Mutations in an antibody Fv modelled against ThiS

The target was the thiamine biosynthesis protein ThiS from Actinomycetes.

Target sequence: MHITVNGEARETAATTVEELVVEEVGQAPGAGTAVAIDAEVVPRSEWGSTRVAEGSRVDILTAVQGG

Starting Fv, numbered sequentially along each chain: VH: QVQLQQSGAELARPGASVKLSCKASGYTSTKYEISWVKQRTGQGLEWIGENFIYSGYVYHNEKFRGKATLTADKSSSTAYVQLSSLTSEDSAVYFCARGGNGAGLAYWGQGTLVTVSA VL: DVLMTQTPLSLPVSLGDQASISCRSSQSLDVFGLQYPVEWYLQKPGQSPKLLIYKTSNRLSGVPDRFSGSGSGTDFTLKISRVEAEDLGVYYCFQEGFITDTFGGGTKLEIK

Predicted starting complex, target first:
């Protein structure tokens, strides 16, 4: 599947927003991650059930967690 | 049709723990989240957190950190919330709810009453 | 965290009246130029909450067209054009947010 993540081309096997977030952010993504598909927000409660389609433009924005 | 079936009412003493369950059925996808919501008698709704059933990731309302532990068994499509060190403030109805593909919390369980009394 | 403040806390009406319920967030739900949605729920006594409005203004299938939602930024509104007896209960706004999810405190719609 070919998509764009944060403006960069990506080939991924992820099928849901949750899977893509884990792939992008790593293990346990913390609070402060925002996701949009084609400029429309996908709230966190919908990540597991929202599918990622071929050619989607995905934005994944994560606040930096302080140490 | 999507259905969330919650476990039965709990009577507990202060200091004990209880574990509540929420079983999802009728779903065409195995990848989803379960949110947990608390409501004390005569009070509003409080979001406790959400559990990603397939991955096991959990997001908590900071207010409930240490009080509520969210777990899941993806093979049985069942989510759990364990309430620890119970006090009278934990007496409430606990709902599980699930997102509806971008339509907010479209599916709700029937609620589980937890009563904490000496 | 984002606080959702609902007003009024109690809204007495006569049947057939228009009702308007306000929900205000403590910070803008326009995050990184992305509009986070607000949902509206109705809870009748002894029942689970029922979703009415999602994505700020979309009615869930089966919800009567007398319900409408609107808003952006910090200010969100649910309107009922002609209140019917089945509309009585407690209304909650809900934001599915950037960091955490938050319910408003509730507005009880009741007969005068």
């Amino acid at each position: 599947m070919h998509i764009t993540v944060n403006g960069e081309a990506r080939e991924t096997a992820a099928t849901t927003v949750e899977e893509l977030v884990v792939e992008e952010v790593g293990q346990a993504p913390g609070a402060g991650t925002a996701v949009a598909i084609d400029a429309e927000v996908v709230p966190r409660s919908e990540w597991g059930s929202t599918r990622v389609a071929e050619g989607s433009r995905v934005d994944i924005l994560t606040a930096v967690q302080g140490g | 049709q999507v259905q969330l079936q919650q476990s039965g009412a709990e009577l507990a003493r202060p200091g004990a723990s209880v574990k509540l369950s929420c079983k999802a059925s009728g779903y065409t996808s195995t990848k989803y989240e379960i949110s947990w919501v608390k409501q004390r008698t005569g009070q509003g709704l409080e979001w406790i957190g959400e559990n990603f059933i397939y991955s096991g990731y959990v997001y908590h309302n900071e207010k409930f950190r240490g009080k509520a532990t969210l777990t899941a068994d993806k093979s049985s499509s069942t989510a759990y919330v364990q309430l620890s060190s119970l006090t009278s403030e934990d007496s409430a109805v606990y709902f599980c709810a699930r997102g509806g593909n971008g339509a907010g919390l479209a599916y709700w369980g029937q609620g589980t009453l937890v009563t904490v009394s000496a | 965290d984002v606080l959702m403040t609902q007003t009024p806390l109690s809204l007495p009406v006569s049947l057939g009246d228009q009702a308007s319920i306000s929900c205000r967030s403590s910070q803008s739900l326009d995050v990184f130029g992305l509009q986070y949605p607000v949902e509206w729920y109705l809870q009748k006594p002894g029942q689970s909450p029922k979703l009415l409005i999602y994505k700020t203004s979309n009615r869930l299938s089966g919800v009567p067209d007398r319900f409408s939602g609107s808003g952006s930024g910090t200010d969100f509104t649910l309107k009922i054009s002609r209140v019917e007896a089945e509309d009585l209960g407690v209304y909650y706004c809900f934001q599915e947010g950037f960091i955490t999810d938050t319910f408003g405190g509730g507005t009880k719609l009741e007969i005068k």

All structures and binding effects reported here were predicted by computation, not measured in a laboratory.

The first mutant combined VH Glu33Ser, Tyr57Phe and Gly102Val. Glu33 had bonded to the backbone of target Trp47 and Gly48, Tyr57 had touched target Val22, Ala28 and Pro29, and Gly102 had bonded to target Glu46. The mutations left a predicted binder as good as the starting design, which remained the working design. Ser33 and Val102 lost their bonds, perhaps offset by new ones elsewhere, while Phe57 stayed against target Val22 and Pro29.

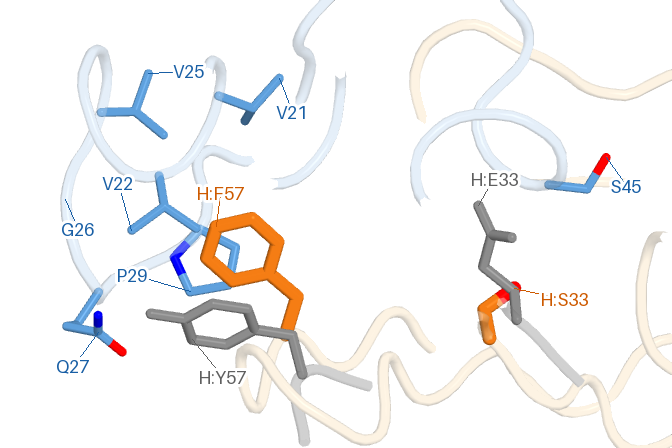
VH Tyr57Phe and Glu33Ser with target Val22, Pro29 and Ser45, showing old side chains in gray, new ones in orange and target residues in blue. Here and below, any dashes link polar atoms that lie close in one sampled model; the text counts only contacts that most of the models share.

VH Lys31Asn and Glu33Met were joined by VL Ile99Thr. Lys31 had formed a salt bridge with target Glu19, Glu33 had touched target Ser45 and Glu46, and Ile99 had bonded to target Arg44. This mutant was expected to bind about as well as the working design and was set aside. Asn31 met target Gly48, Met33 kept Ser45 contact and Thr99 only grazed the surface, suggesting that the lost bonds were dispensable.

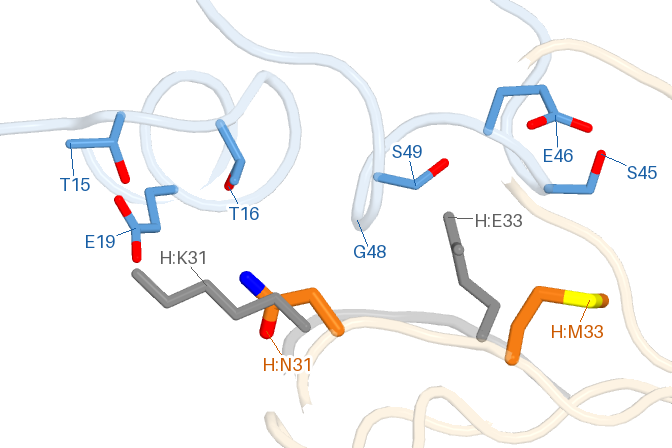
VH Glu33Met and Lys31Asn with target Glu19, Ser45 and Gly48.

VH Lys31Asp removed the same salt bridge, while VH Phe52Leu and VL Phe98Leu replaced rings lying against target Glu18, Arg44 and Trp47 and target Gly32 to Ala34, respectively. Versus the working design, this mutant was probably the stronger binder, and it was adopted. Asp31 bonded to target Thr16, Leu52 retained Trp47, and Leu98 gained a backbone bond to target Arg44. The smaller leucines may have seated better, though no mutation was isolated.

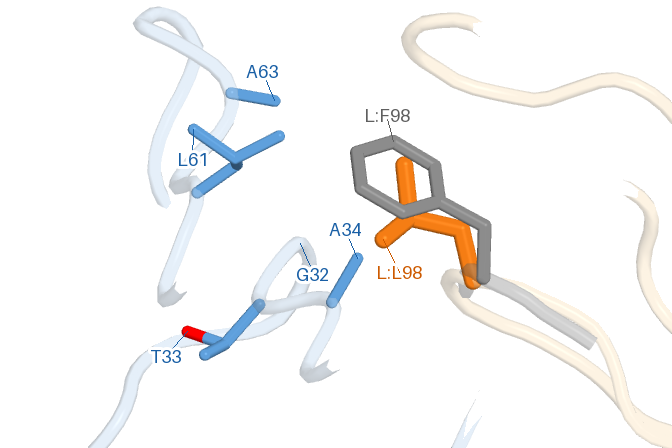
VL Phe98Leu with target Gly32, Thr33 and Ala34.

VH Glu33Gly removed a side chain that touched target Ser45 and Trp47 and now lay near target Glu18. It left a stronger predicted binder and was kept. Gly33 made no steady contact, but VH Asp31 and Tyr32 reached target Ser49. Relief of repulsion and crowding was a plausible cause. Serine and methionine had also removed the charge, without gain, but in mutants with other changes.

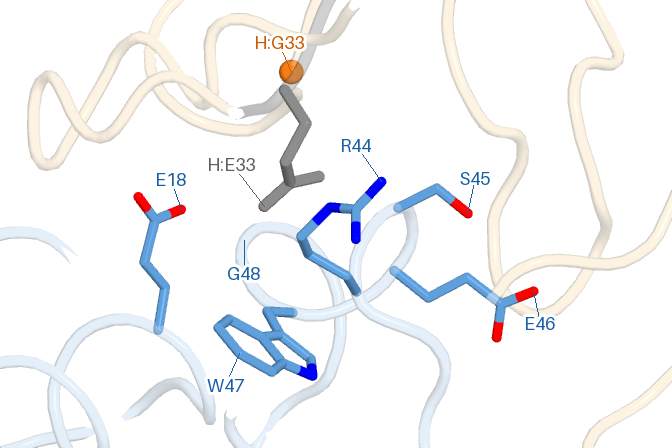
VH Glu33Gly with target Glu18, Ser45 and Trp47.

VL Tyr36Val shortened a residue resting on target Ala34 and Val41. The mutant was expected to bind far less avidly than the working design and was dropped. Val36 had no steady contact, and VH Ala103 and VL Ile99 lost backbone bonds. The ring may have both covered the hydrophobic patch and braced nearby loops.

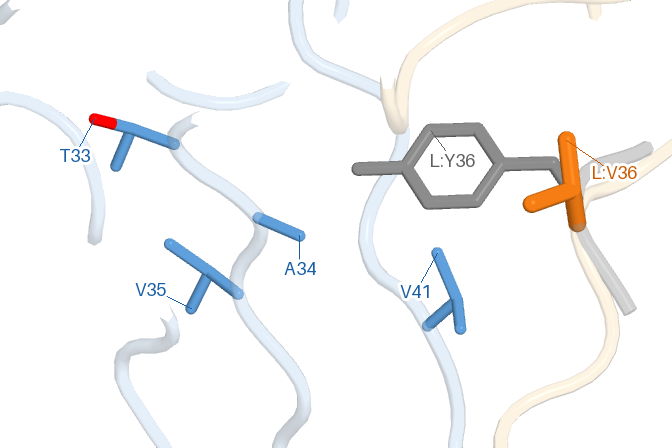
VL Tyr36Val with target Ala34 and Val41.

VH Asp31Glu, VH Ser55Arg and VL Leu34Ile altered residues that had contacted target Ser49, Glu18, and Ala36 and Val41, respectively. Versus the working design, this mutant was probably a much weaker binder, and it was discarded. No reliable bound arrangement emerged, so contacts could not explain the result.

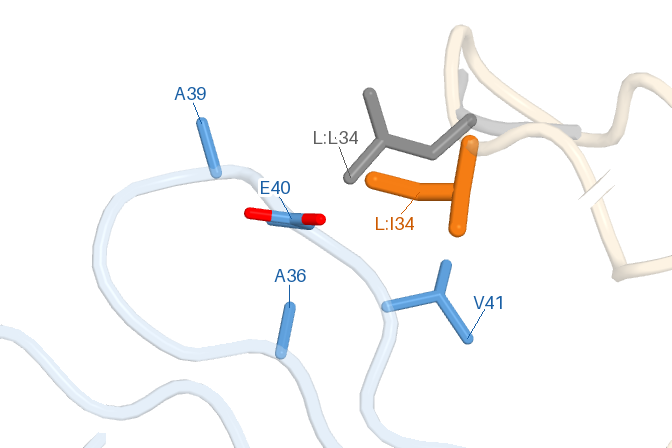
VL Leu34Ile, laid onto the earlier design's pose, with target Ala36 and Val41.

The next mutant carried VH Tyr57Leu, VH Gly104Ser and VL Leu34Lys. Tyr57 had spanned target Val22 and Val25 to Pro29, Gly104 had brushed target Glu46, and Leu34 had covered target Ala36 and Val41. These mutations left a much stronger predicted binder, which became the working design. Leu57 touched only target Gln27 and Pro29, Ser104 made slight contact, and Lys34 none that lasted. VL Tyr36 also left its patch, while VH Gly33 gained a backbone bond to target Ser45. The benefit may therefore have come from a reseating of the whole Fv.

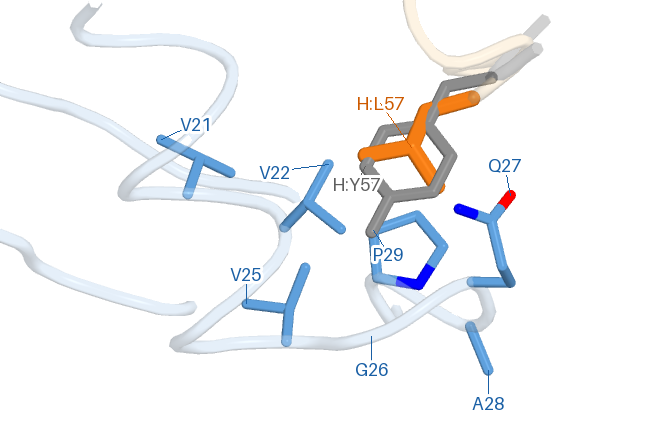
VH Tyr57Leu with target Val22, Gln27 and Pro29.

VH Asp31Phe, Tyr54Thr and Asn101Asp were combined with VL Leu98Lys. The VH residues had bonded to target Ser49, Glu19 and Glu46, respectively, and Leu98 had lain against target Thr33, Ala34 and Leu61 to Ala63. The mutant was expected to bind far less avidly and was rejected. All three bonds vanished, and Lys98 kept only a backbone bond to target Thr33. Placing charge on a largely nonpolar patch, and an acid near target Glu46, may both have hurt.

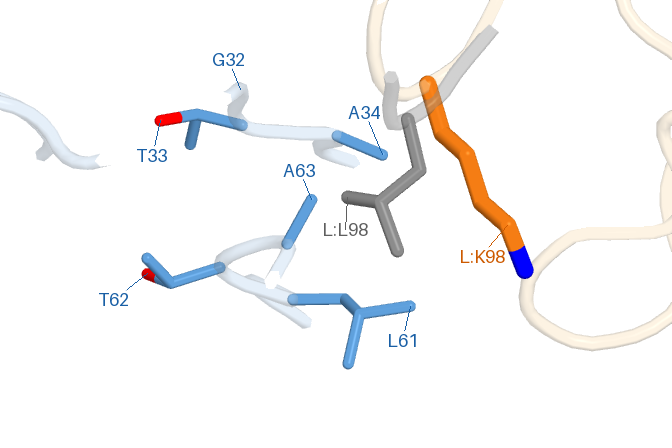
VL Leu98Lys with target Thr33, Ala34 and Leu61.

VH Glu50Gln came with VL Phe32Gly and Leu98Gln. Glu50 had formed a salt bridge with target Arg44, Phe32 had covered target Ala34 to Ala36, Val41 and Leu61, and Leu98 had lain alongside. Versus the working design, this mutant was probably much the weaker binder and was not kept. Gln50 held target Arg44 by a hydrogen bond instead, Gly32 lost contact, and Gln98 bonded only through its backbone. Lost charge pairing and hydrophobic burial were likely contributors.

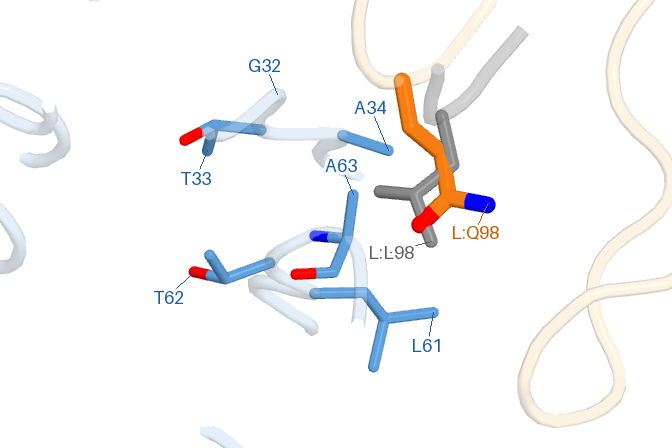
VL Leu98Gln with target Thr33, Leu61 and Ala63.

VH Leu52Lys, VH Tyr59Ile and VL Gly97Thr all changed neighbours of target Arg44. Leu52 and Tyr59 had also touched target Trp47, and Tyr59 had bonded to target Thr33. The mutations left a far weaker predicted binder and were dropped. Lys52 put positive charge beside Arg44, Ile59 lost the Thr33 bond, and Thr97 added little. Repulsion and the loss of both Trp47 contacts probably contributed.

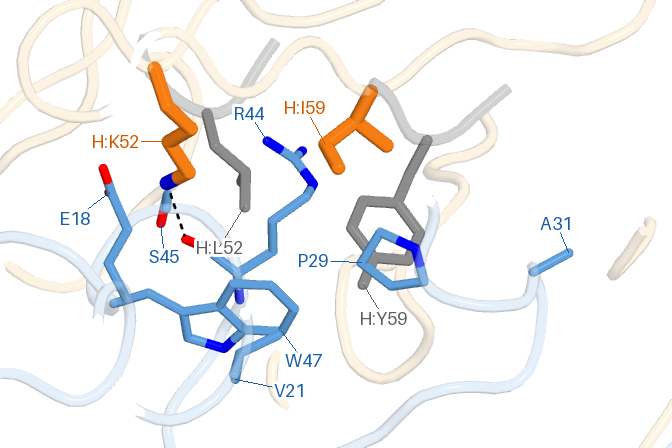
VH Tyr59Ile and Leu52Lys with target Pro29, Arg44 and Trp47.

VH Thr30Asp changed a residue that only skimmed target Gly48. The mutant was expected to bind less avidly than the working design, which was retained. Asp30 made no steady contact, while VH Gly33 and Gly99 each lost a bond to target Ser45. Any effect was apparently indirect, perhaps through loop shape.

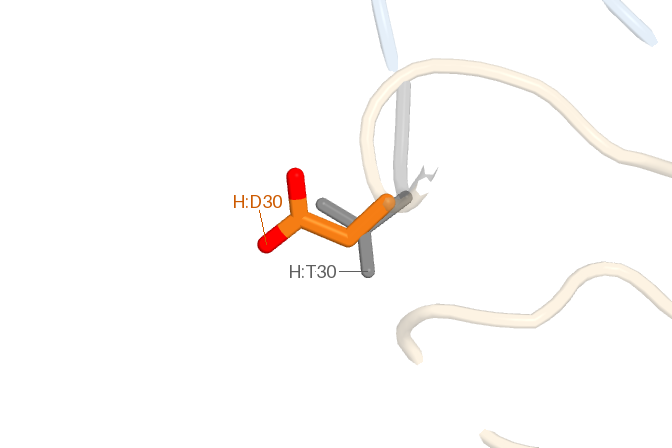
VH Thr30Asp, with no target residue close enough to be drawn.

VH Gly99Lys was paired with VL Phe32His and Gln35Met. Gly99 had bonded to target Ser45, Phe32 had covered the patch around target Ala34, and Gln35 had bonded to the backbone of target Ala39 and Val41. Versus the working design, this mutant was probably far weaker, and it was discarded. Its placement on the target was uncertain, leaving the cause unresolved, although methionine could not have reproduced the amide's bonds.

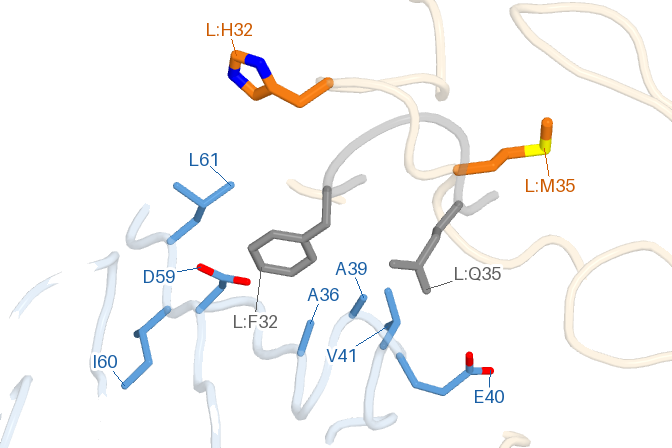
VL Phe32His and Gln35Met, laid onto the earlier design's pose, with target Ala36, Ala39 and Val41.

VH Tyr54Gly and Asn101Gly accompanied VL Gly97Leu and Ile99Thr. Tyr54 had contacted target Glu18 and Glu19, Asn101 had bonded to target Glu46, and Gly97 and Ile99 had grazed target Arg44 and Ala63, respectively. The mutations left a stronger predicted binder and were carried forward. Gly54 gave up most contact, Gly101 preserved the backbone bond, and Leu97 touched the target lightly. Thr99 bonded to the target Ala31 backbone through both backbone and hydroxyl. That may have helped, though Ile99Thr had brought no gain in an earlier combination.

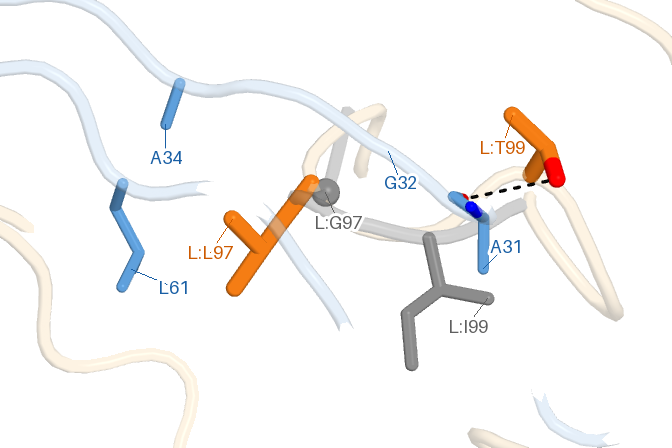
VL Ile99Thr and Gly97Leu with target Ala31, Gly32 and Leu61, the old binder laid onto the new pose.

VH Leu52Phe, Gly54Ser and Leu57Tyr changed residues touching target Glu18, Arg44 and Trp47, Glu18 alone, and Gln27 and Pro29, respectively. The mutant was expected to bind far less avidly and was rejected. Phe52 lost Trp47, Ser54 had no steady contact, and Tyr57 shifted to target Val22. Bonds from VH Asp31 and Gly33 also disappeared, suggesting that the restored rings displaced the heavy chain.

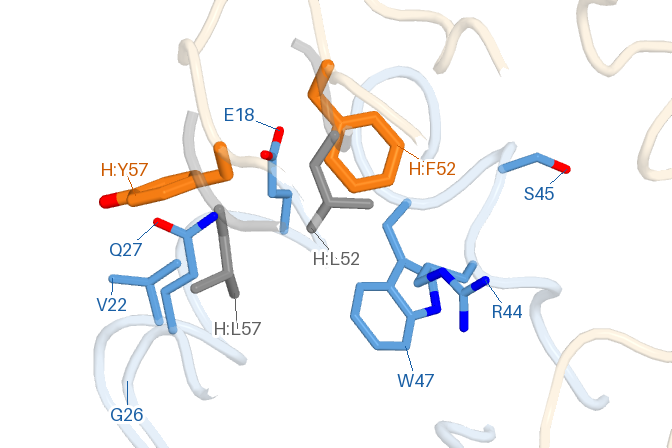
VH Leu57Tyr and Leu52Phe with target Val22, Arg44 and Trp47.

VH Asp31Leu and Leu57Tyr were combined with VL Val31Tyr and Glu96Ile. Asp31 had bonded to target Ser49, Leu57 had touched target Gln27 and Pro29, Val31 had brushed target Val41 and Leu61, and Glu96 had formed a salt bridge with target Arg44. Versus the working design, this mutant was probably a much weaker binder and was dropped. Leu31 kept the backbone bond, Tyr57 touched target Ala28 and Pro29, and Tyr31 met target Leu61. Ile96 lost every interaction with target Arg44, a likely but unisolated cause.

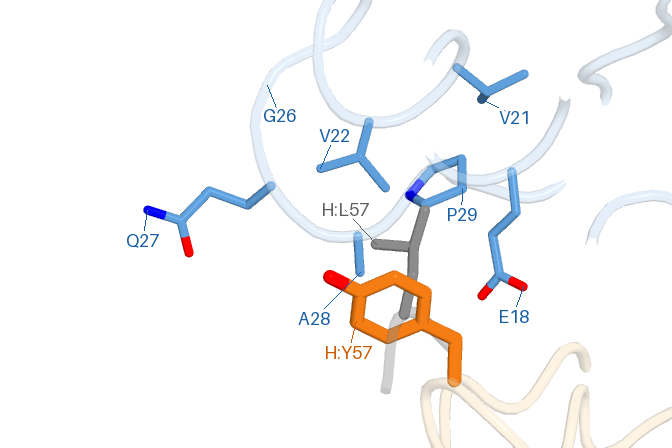
VH Leu57Tyr with target Gln27, Ala28 and Pro29.

The best design was the one completed by the VH Tyr54Gly mutant, with a confidently modelled interface and far stronger predicted binding than the start. It carried VH Lys31Asp, Glu33Gly, Phe52Leu, Tyr54Gly, Tyr57Leu, Asn101Gly and Gly104Ser, and VL Leu34Lys, Gly97Leu, Phe98Leu and Ile99Thr.

Final sequence: VH: QVQLQQSGAELARPGASVKLSCKASGYTSTDYGISWVKQRTGQGLEWIGENLIGSGLVYHNEKFRGKATLTADKSSSTAYVQLSSLTSEDSAVYFCARGGGGASLAYWGQGTLVTVSA VL: DVLMTQTPLSLPVSLGDQASISCRSSQSLDVFGKQYPVEWYLQKPGQSPKLLIYKTSNRLSGVPDRFSGSGSGTDFTLKISRVEAEDLGVYYCFQELLTTDTFGGGTKLEIK

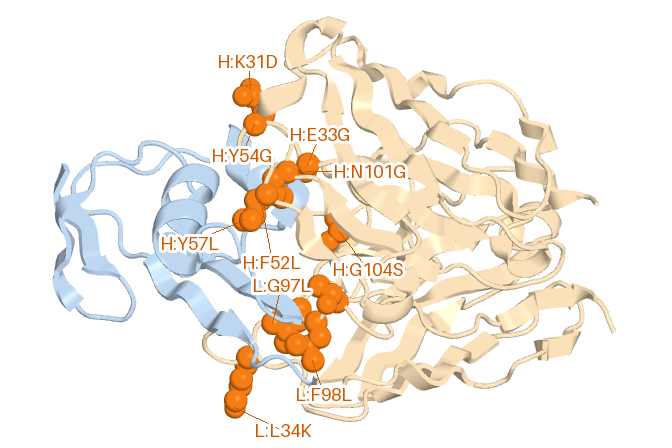
The final complex, with the target pale blue, the binder pale orange and side chains that differ from the start as orange spheres.

Overall, the predictions favored acids at VH 50 and VL 96 around target Arg44, and glycines at VH 33, 99, 101 and 102 bonding to target Ser45 and Glu46. They favored leucine over rings at VH 52 and 57, tyrosine at VH 59, and nonpolar VL Phe32 and Leu98 against the target's strands. VL Gln35 and Thr99 supplied bonds to the target backbone, and VL Lys55 paired with target Glu40. Single mutations argued against glutamate at VH 33, aspartate at VH 30 and valine at VL 36. Combined mutations argued, less certainly, against positive charge beside target Arg44 and polar side chains at VL 98.